Q: The target is a PadR N-terminal domain-containing transcription regulator from Candidatus Altarchaeales.

Its sequence is: MKITKKDKDEKKGEVNKEDKDLTNEEVLTSWINEKFIKTFGKIYMLSLVSKGHNHGYEILKFLKDNFSIDASAPLIYSILDNLEKDGFISGIWKHKKGKPDKKEFVITEKGAKLLEIARTKIFDISQNMLKNGD

The starting minibinder is: SSLREKIPKKLLFLFFAAIFQHFDIKNEKILSEFFKKAHKLLVKYLRKVLKTDDPEELKKIFKDAKKDVEKLMKALEKKIEEAEQ

A model of the two together, with the target as the first chain:
């Protein structure tokens, strides 16, 4: 059915349209921020949880306040849900009177091991890139 | 072909890896300033990449980016030492 393919093509076209506008500094900045979250988001979210940033709103606020990144809330919550599903973080529901329930995350031992492996691998790749003597 | 295909993944990784290597920085103001400087450098070099198809100019852009990343990381380490004293 061409309608389904057209919907996917429109989504791809929207991405390609953003690529066409990448010579604009504001568009490029936004694209870089999105790429950072999509590429390093899991590991960086895991790192933020390990530092005590323990629920989705605080992570969104941290990204905005410190990195000027207006991340998609659904994207951030999806990353956190996947990390929990895979056992890298653990969520505890907290109830405070007059407030909606919130889920607070802590890093697990499995998550801490993943973070250390990722740190080592990313460092090694970075050192190889710097040593190749362009 | 799209402009996205012109962006070398190694250039993105160079900057993103530098940011990640310092995720343990406890001083959030120092981390924030480092991210902003790294991000600004990445924008600078990506704009240069998008303006050329010359393979030799692309090599020079990447070489210069590596030098600037090294300089930025050294400046960061100095700021961390100063804040700990």
């Amino acid at each position: 059915m061409k309608i389904t393919k057209k919907d996917k093509d429109e989504k791809k076209g929207e991405v390609n349209k953003e690529d066409k506008d990448l010579t604009n500094e504001e568009v490029l900045t936004s694209w870089i921020n999105e790429k950072f979250i999509k590429t390093f988001g899991k590991i960086y979210m895991l790192s933020l949880v390990s530092k005590g940033h323990n629920h989705g709103y605080e992570i969104l606020k941290f990204l905005k306040d410190n990195f000027s990144i207006d991340a998609s809330a659904p994207l951030i919550y999806s990353i956190l849900d996947n990390l929990e599903k895979d056992g890298f973080i653990s969520g505890i529901w907290k109830h405070k009177k007059g407030k909606p329930d919130k889920k607070e995350f802590v890093i697990t031992e499995k998550g801490a091991k993943l973070l250390e492996i990722a740190r080592t691998k990313i460092f090694d790749i970075s050192q190889n890139m710097l040593k190749n003597g362009d | 072909s799209s402009l996205r295909e012109k962006i070398p993944k190694k250039l993105l990784f160079l900057f993103f890896a530098a940011i990640f290597q310092h995720f343990d920085i406890k001083n959030e103001k120092i981390l924030s300033e480092f991210f902003k400087k790294a991000h600004k450098l990445l924008v600078k070099y990506l704009r240069k990449v998008l303006k050329t198809d010359d393979p030799e100019e692309l090599k020079k852009i990447f070489k210069d980016a590596k030098k600037d990343v090294e300089k930025l990381m050294k400046a960061l380490e100095k700021k961390i030492e100063e804040a700990e004293q």

How does it sit?

A: All structures and binding effects here are computed predictions, not measurements. The binder's first helix lays F13, F16 and F20 against a hydrophobic target surface that includes F36, F40, Y44 and I122, while its D24 pairs with target R119. The second helix runs past target F67 and I32, and the third reaches target L130. From here on, mutated residues are the binder's, and the partners they touch are the target's.

Q: The first candidate has F16->M and E28->A. F16 lies against I32, K35, F36 and F40, and E28 against F62. What happens?

A: It scores below the starting design, which remains the working design. M16 keeps F36 and F40 and gains a backbone hydrogen bond to Y44, while A28 only grazes F62 and N66. Reduced nonpolar contact at either site could be the cause.

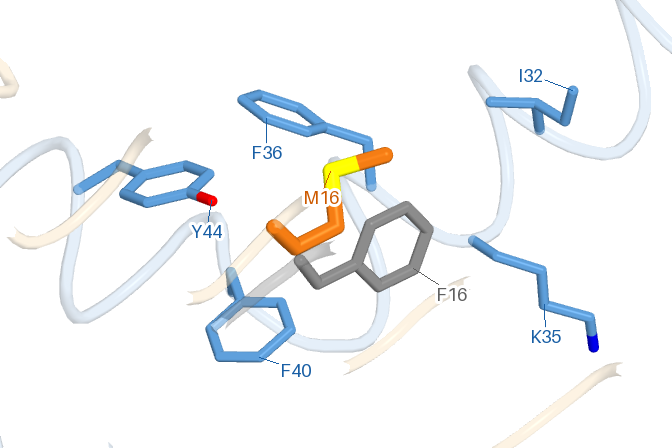
F16->M near target I32, K35, F36 and F40, with the old side chain gray, the new one orange and target residues blue. Only one of the repeated predictions is pictured each time, with dashes for its possible hydrogen bonds; some don't hold up in repeat predictions, and the text doesn't count them.

Q: What about I7->A with L31->I? I7 rests on W31, and L31 on F67.

A: This falls far below the working design. A7 loses its hold on the target, and I31 hardly reaches F67. Weakening both hydrophobic contacts together probably explains it.

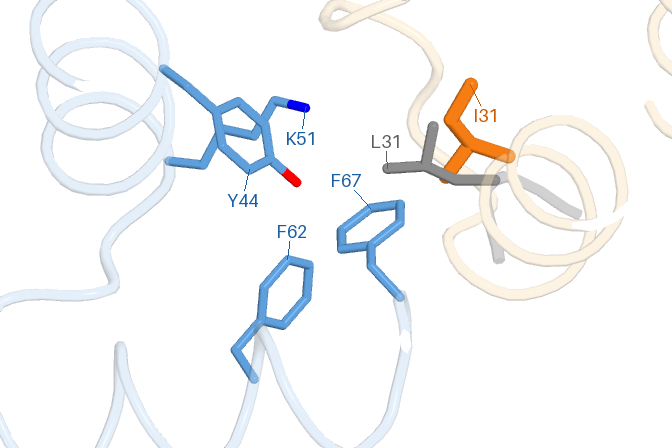
L31->I beside target Y44, K51, F62 and F67.

Q: Next come H22->I and F35->G. H22 has no lasting partner, while F35 covers F67 and I69.

A: The candidate scores far above the working design and replaces it. I22 now meets F67, G35 only brushes N66 and F67, and the binder shifts, bringing its F15 to F36 and its F16 to I43. Removing the ring may let the helices reseat while isoleucine covers F67, but neither mutation is tested alone.

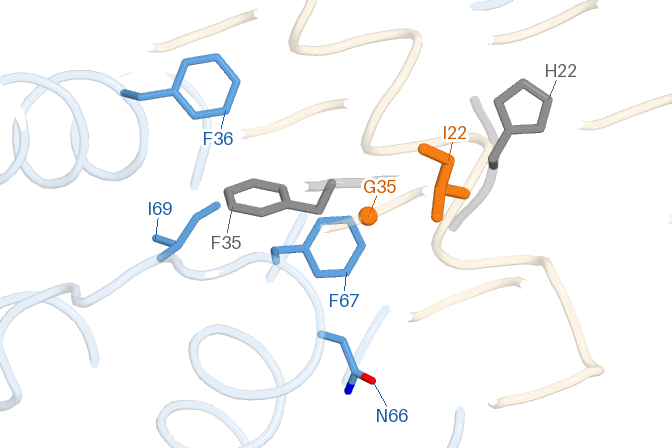
F35->G and H22->I around target F36, N66, F67 and I69.

Q: How do H39->Y and L46->V fare? H39 now hydrogen-bonds to N33 and the F67 backbone and touches F67, S68 and I69. L46 contacts I32.

A: They score about level, so the working design stays. Y39 keeps all but the backbone bond, and V46 still reaches I32. The replacements seem to do much the same jobs.

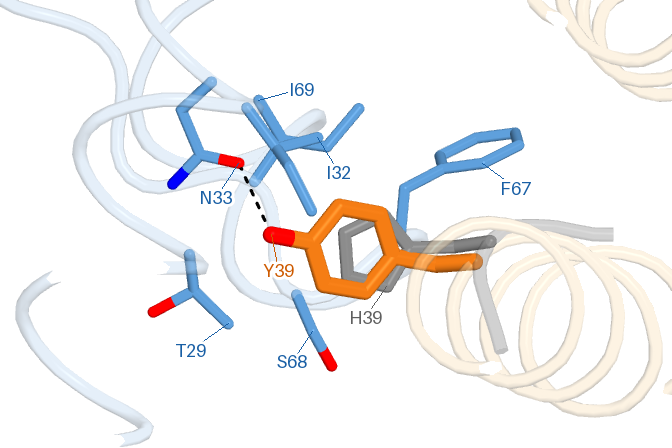
H39->Y with target N33, F67, S68 and I69.

Q: Consider F16->Y and L31->W. F16 sits among F36, F40, I43, Y44 and I122, with a backbone bond to Y44. L31 touches F62, N66 and F67.

A: The result is far below the working design. Y16 hydrogen-bonds to the backbones of I32 and F36 but leaves I43, Y44 and I122. W31 on the binder meets K51, F62 and F67. The added bulk may push the first helix out of its seat.

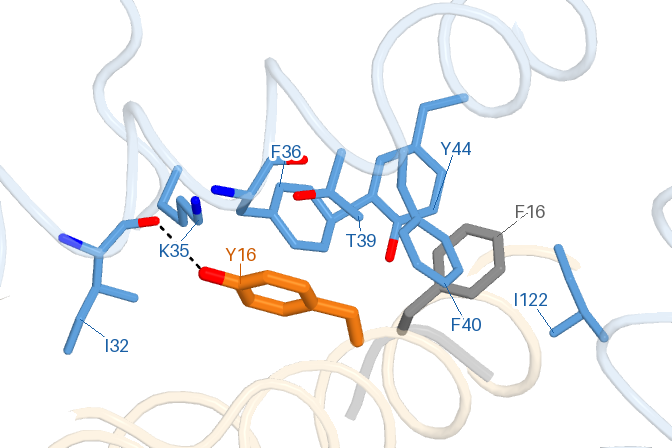
F16->Y among target I32, F36, F40, Y44 and I122.

Q: And F20->A with E28->R? F20 is surrounded by I43, Y44, L115, R119 and I122, while E28 skims N66.

A: That pair scores far below the working design. A20 retains only a faint touch on Y44, and R28 is as peripheral as the glutamate. Emptying the pocket that the ring fills is the likely cost.

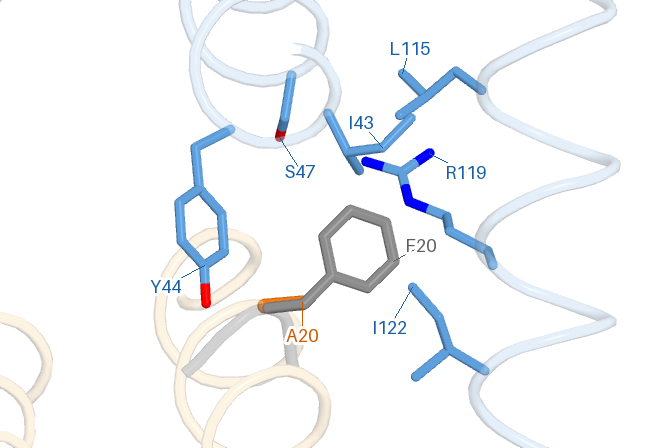
F20->A amid target I43, Y44, L115, R119 and I122.

Q: What of K10->R and L31->D? K10 leans on M129, and L31 on F62, N66 and F67.

A: The score drops far below that of the working design. R10 just grazes M129 and D134. D31 forms a salt bridge with K51 and keeps F67, but loses F62 and N66. A short, charged side chain probably covers this aromatic patch poorly, even with a partner for its charge.

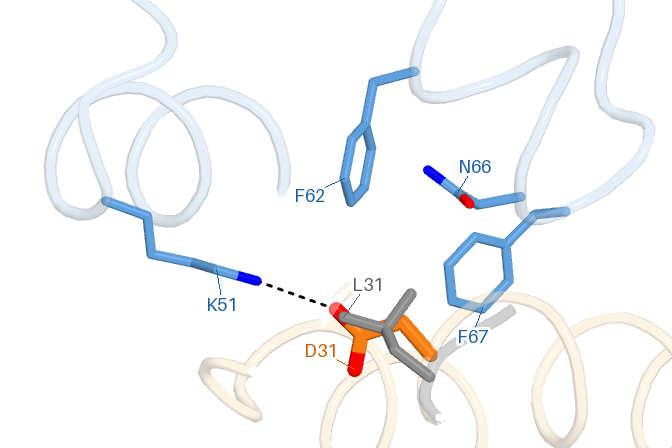
L31->D near target K51, F62, N66 and F67.

Q: Now L42->M and R47->M. L42 touches F36, and R47 pairs with E25 and rests on L28.

A: There is no clear change, and neither is kept. M42 holds F36, while M47 lies against L28 and I32. The salt bridge seems dispensable here, perhaps offset by nonpolar contact.

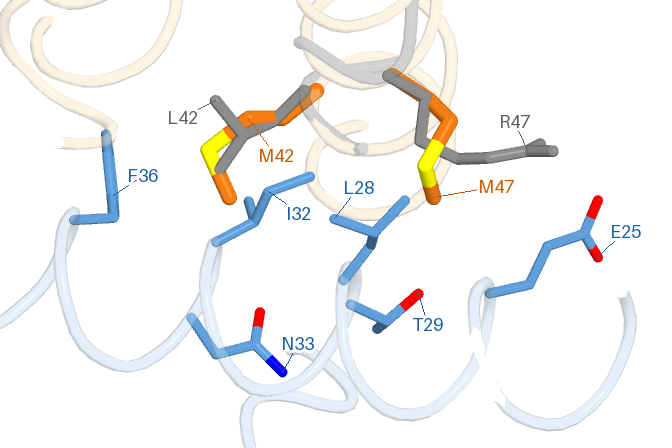
R47->M and L42->M with target E25, L28, I32 and F36.

Q: Then R4->K and S32->A? R4 has no regular partner, and S32 touches and hydrogen-bonds to N66.

A: This one ties with the working design, which stands. K4 also stays clear of the target, and A32 still touches N66, suggesting that the serine's hydrogen bond adds little.

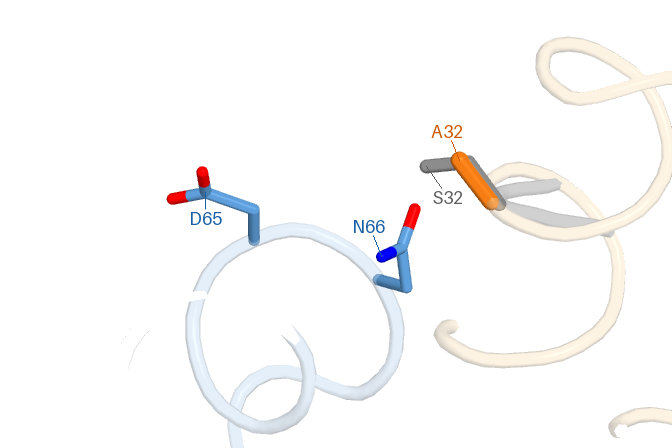
S32->A next to target D65 and N66.

Q: Take K10->V and I19->Y. K10 contacts M129, and I19 nestles among F36, Y44 and F67.

A: Together they score far below the working design. V10 scarcely reaches M129. Y19 keeps F36 and F67 but trades Y44 for I69, and binder F16 loses I43. Tyrosine may be too large for this space, though the change at 10 could contribute.

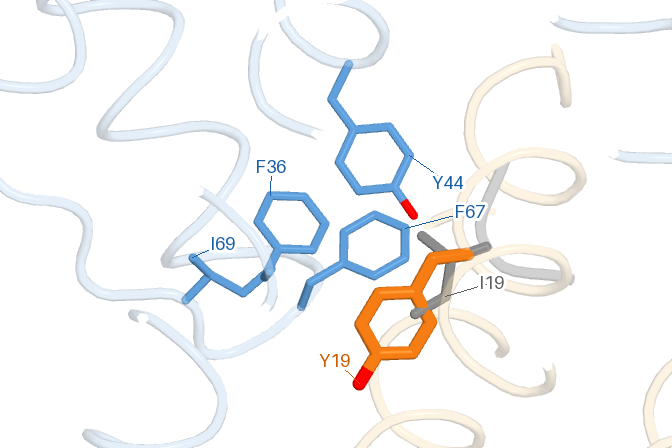
I19->Y among target F36, Y44, F67 and I69.

Q: What about F16->G and H39->P? F16 touches F36, F40, I43, Y44 and I122. H39 bonds to N33 and the F67 backbone and lies along F67, S68 and I69.

A: The candidate scores above the working design and takes its place. G16 keeps just the backbone bond to Y44, P39 rests on F67 and I69, and binder P8 and L12 gain W31 and K35, respectively. Both substitutions usually destabilize helices, and the contacts do not readily explain the gain. Less bulk might allow closer seating, but the credit cannot be divided.

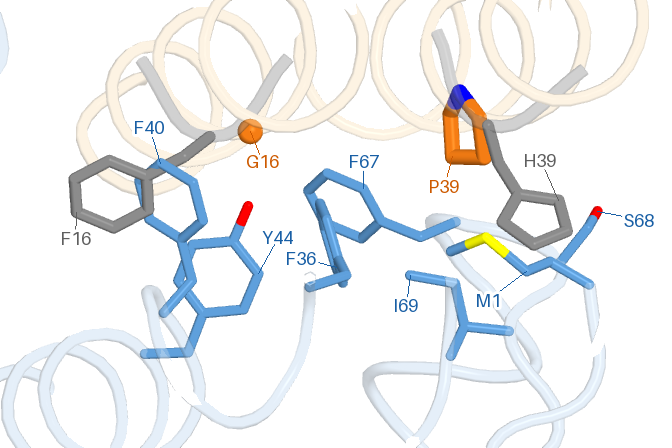
F16->G and H39->P with target F36, F40, Y44, F67 and I69.

Q: Next are I19->A and L42->M. I19 now touches Y44 and F67, and L42 touches F36.

A: They land far below the working design, and the prediction cannot place the binder reliably. Since L42->M was tolerated earlier, suspicion falls on alanine being too small to span Y44 and F67.

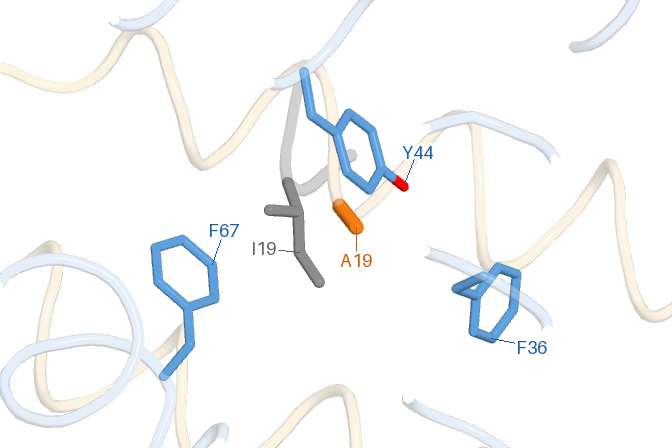
The I19->A site with target F36, Y44 and F67.

Q: How about I19->E with R47->I? I19 spans Y44 and F67, while R47 engages E25 and L28.

A: This scores far below the working design. E19 touches F36 and F67 but loses Y44, and I47 keeps only L28. Placing a carboxylate among aromatic rings is probably costly.

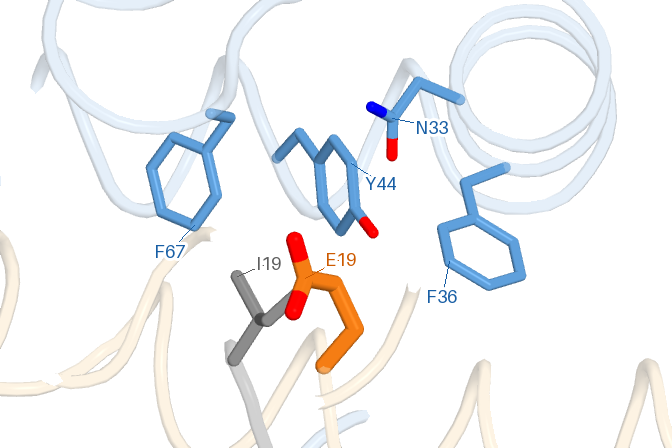
I19->E near target N33, F36, Y44 and F67.

Q: And L31->R with M73->Y? L31 covers F62, N66 and F67, and M73 makes no consistent contact.

A: The score is about even, leaving the working design in place. R31 loses F67 but touches F62 and N66 and hydrogen-bonds to the latter, while Y73 reaches L130. Arginine's long, flexible stem may stand in for leucine in a way that isoleucine, tryptophan and aspartate do not.

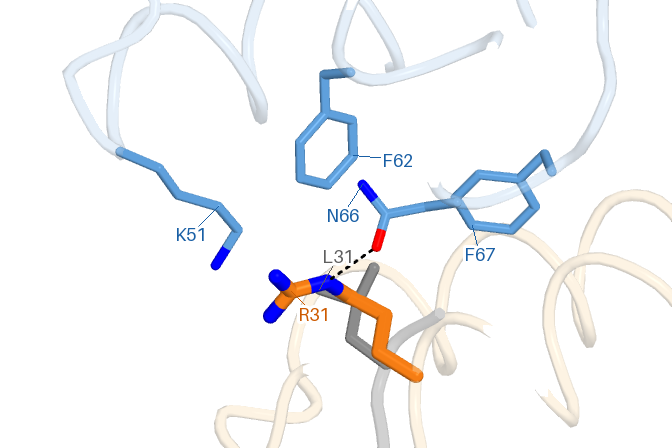
L31->R beside target K51, F62, N66 and F67.

Q: Suppose M73->Y comes with Q21->E instead. M73 is off the interface, and Q21 lies against F123.

A: It scores neither above nor below the working design to any clear degree, and is set aside. Y73 again finds L130, and E21 largely lets go of F123. These edge contacts may matter little, or cancel out.

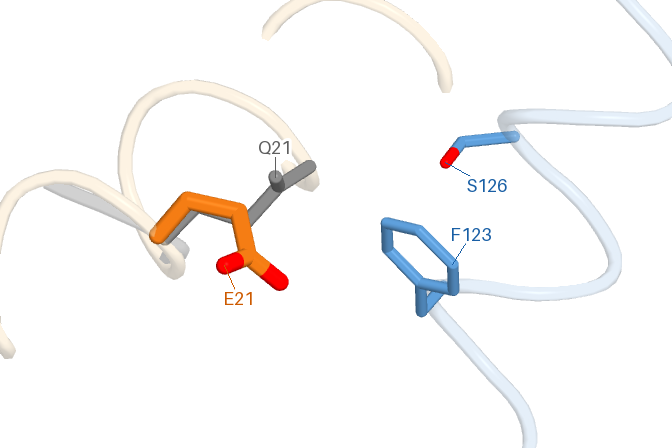
Q21->E with target F123 and S126.

Q: What do D24->L and P39->G do? D24 forms a salt bridge with R119, and P39 touches F67 and I69.

A: They put the candidate below the working design. L24 lies against R119 without pairing with its charge, and G39 only skims F67. Either the lost bridge or the thinner packing could account for it.

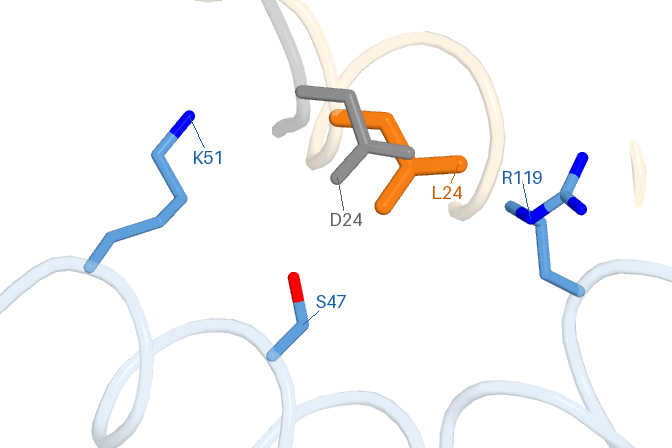
D24->L near target S47, K51 and R119.

Q: Now I19->V and R47->I, where I19 contacts Y44 and F67, and R47 contacts E25 and L28?

A: The candidate comes in below the working design. V19 keeps both rings, and I47 keeps L28 without the salt bridge. Because R47->I also accompanied I19->E, the milder drop suggests that valine suits position 19 better than glutamate, though it may fill the space less fully than isoleucine.

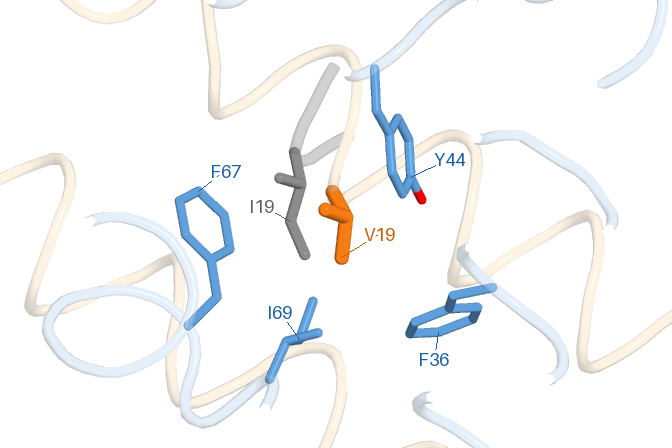
I19->V among target F36, Y44, F67 and I69.

Q: Consider F23->E and S32->V. F23 sits among Y44, L48, L63 and F67, with a backbone bond to K51. S32 hydrogen-bonds to N66.

A: This scores far below the working design, with no trustworthy binding arrangement predicted. Swapping a well-enclosed ring for a charge is the likelier cause, although valine might also crowd N66.

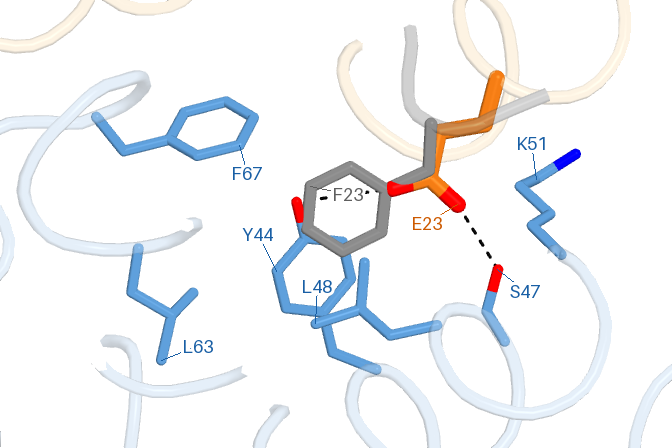
The F23->E site with target Y44, L48, K51, L63 and F67.

Q: What about D24->P and L46->V? D24 pairs with R119, and L46 now rests on L28 and W31.

A: The pair scores below the working design. P24 makes only glancing contact with K51 and R119, and V46 moves to I32. L46->V was tolerated in an earlier design, so the lost salt bridge is a plausible cause, as with D24->L.

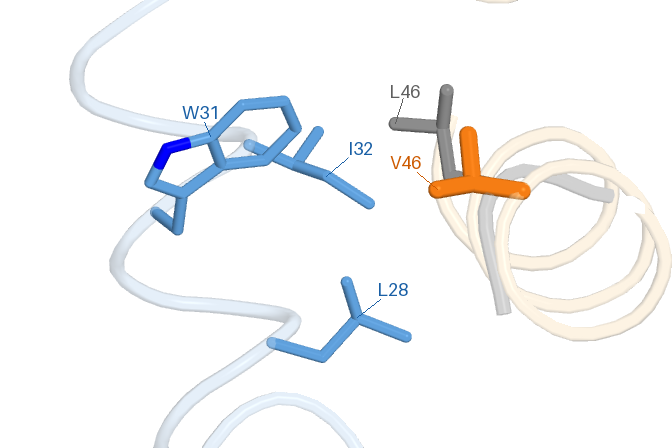
L46->V beside target L28, W31 and I32.

Q: Which design comes out best overall?

A: The one carrying H22->I, F35->G, F16->G and H39->P. It scores far above the start, and its interface is predicted with confidence.

Its sequence is: SSLREKIPKKLLFLFGAAIFQIFDIKNEKILSEFGKKAPKLLVKYLRKVLKTDDPEELKKIFKDAKKDVEKLMKALEKKIEEAEQ

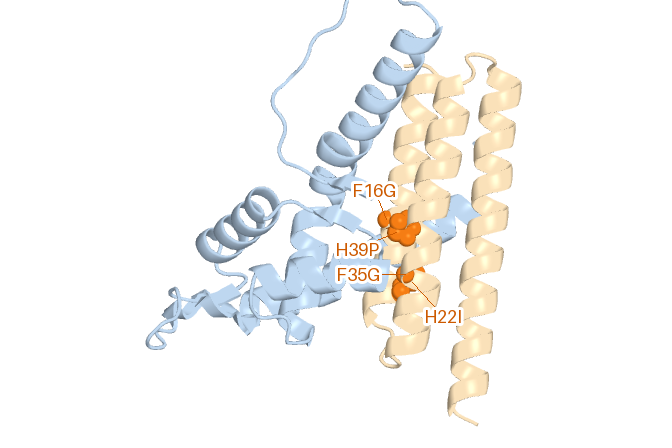
The final complex, with the target pale blue, the binder pale orange and side chains that differ from the start as orange spheres.

Q: What does this target want from a binder?

A: The predictions favor a hydrophobic first helix. Binder F20 fills the pocket lined by target I43, Y44, L115 and I122, and binder F23 sits among target Y44, L48, L63 and F67. Between target Y44 and F67, binder position 19 does best with isoleucine. Binder F13 also makes broad contact around target F40 and M129, though it is never varied.

Around target F67, the favored binder has isoleucine at 22, leucine at 31, glycine at 35 and proline at 39, along with glycine at 16 facing target Y44. The gains come from paired mutations, so they support those combinations rather than any single residue. At the rim, aspartate at binder 24 appears useful opposite target R119, whereas the serine hydrogen bond at 32 and the salt bridge at 47 look more negotiable.

The predictions argue against shrinking binder positions 19 or 20, putting acidic side chains at 19, 23 or 31, and adding larger rings at 16, 19 or 31.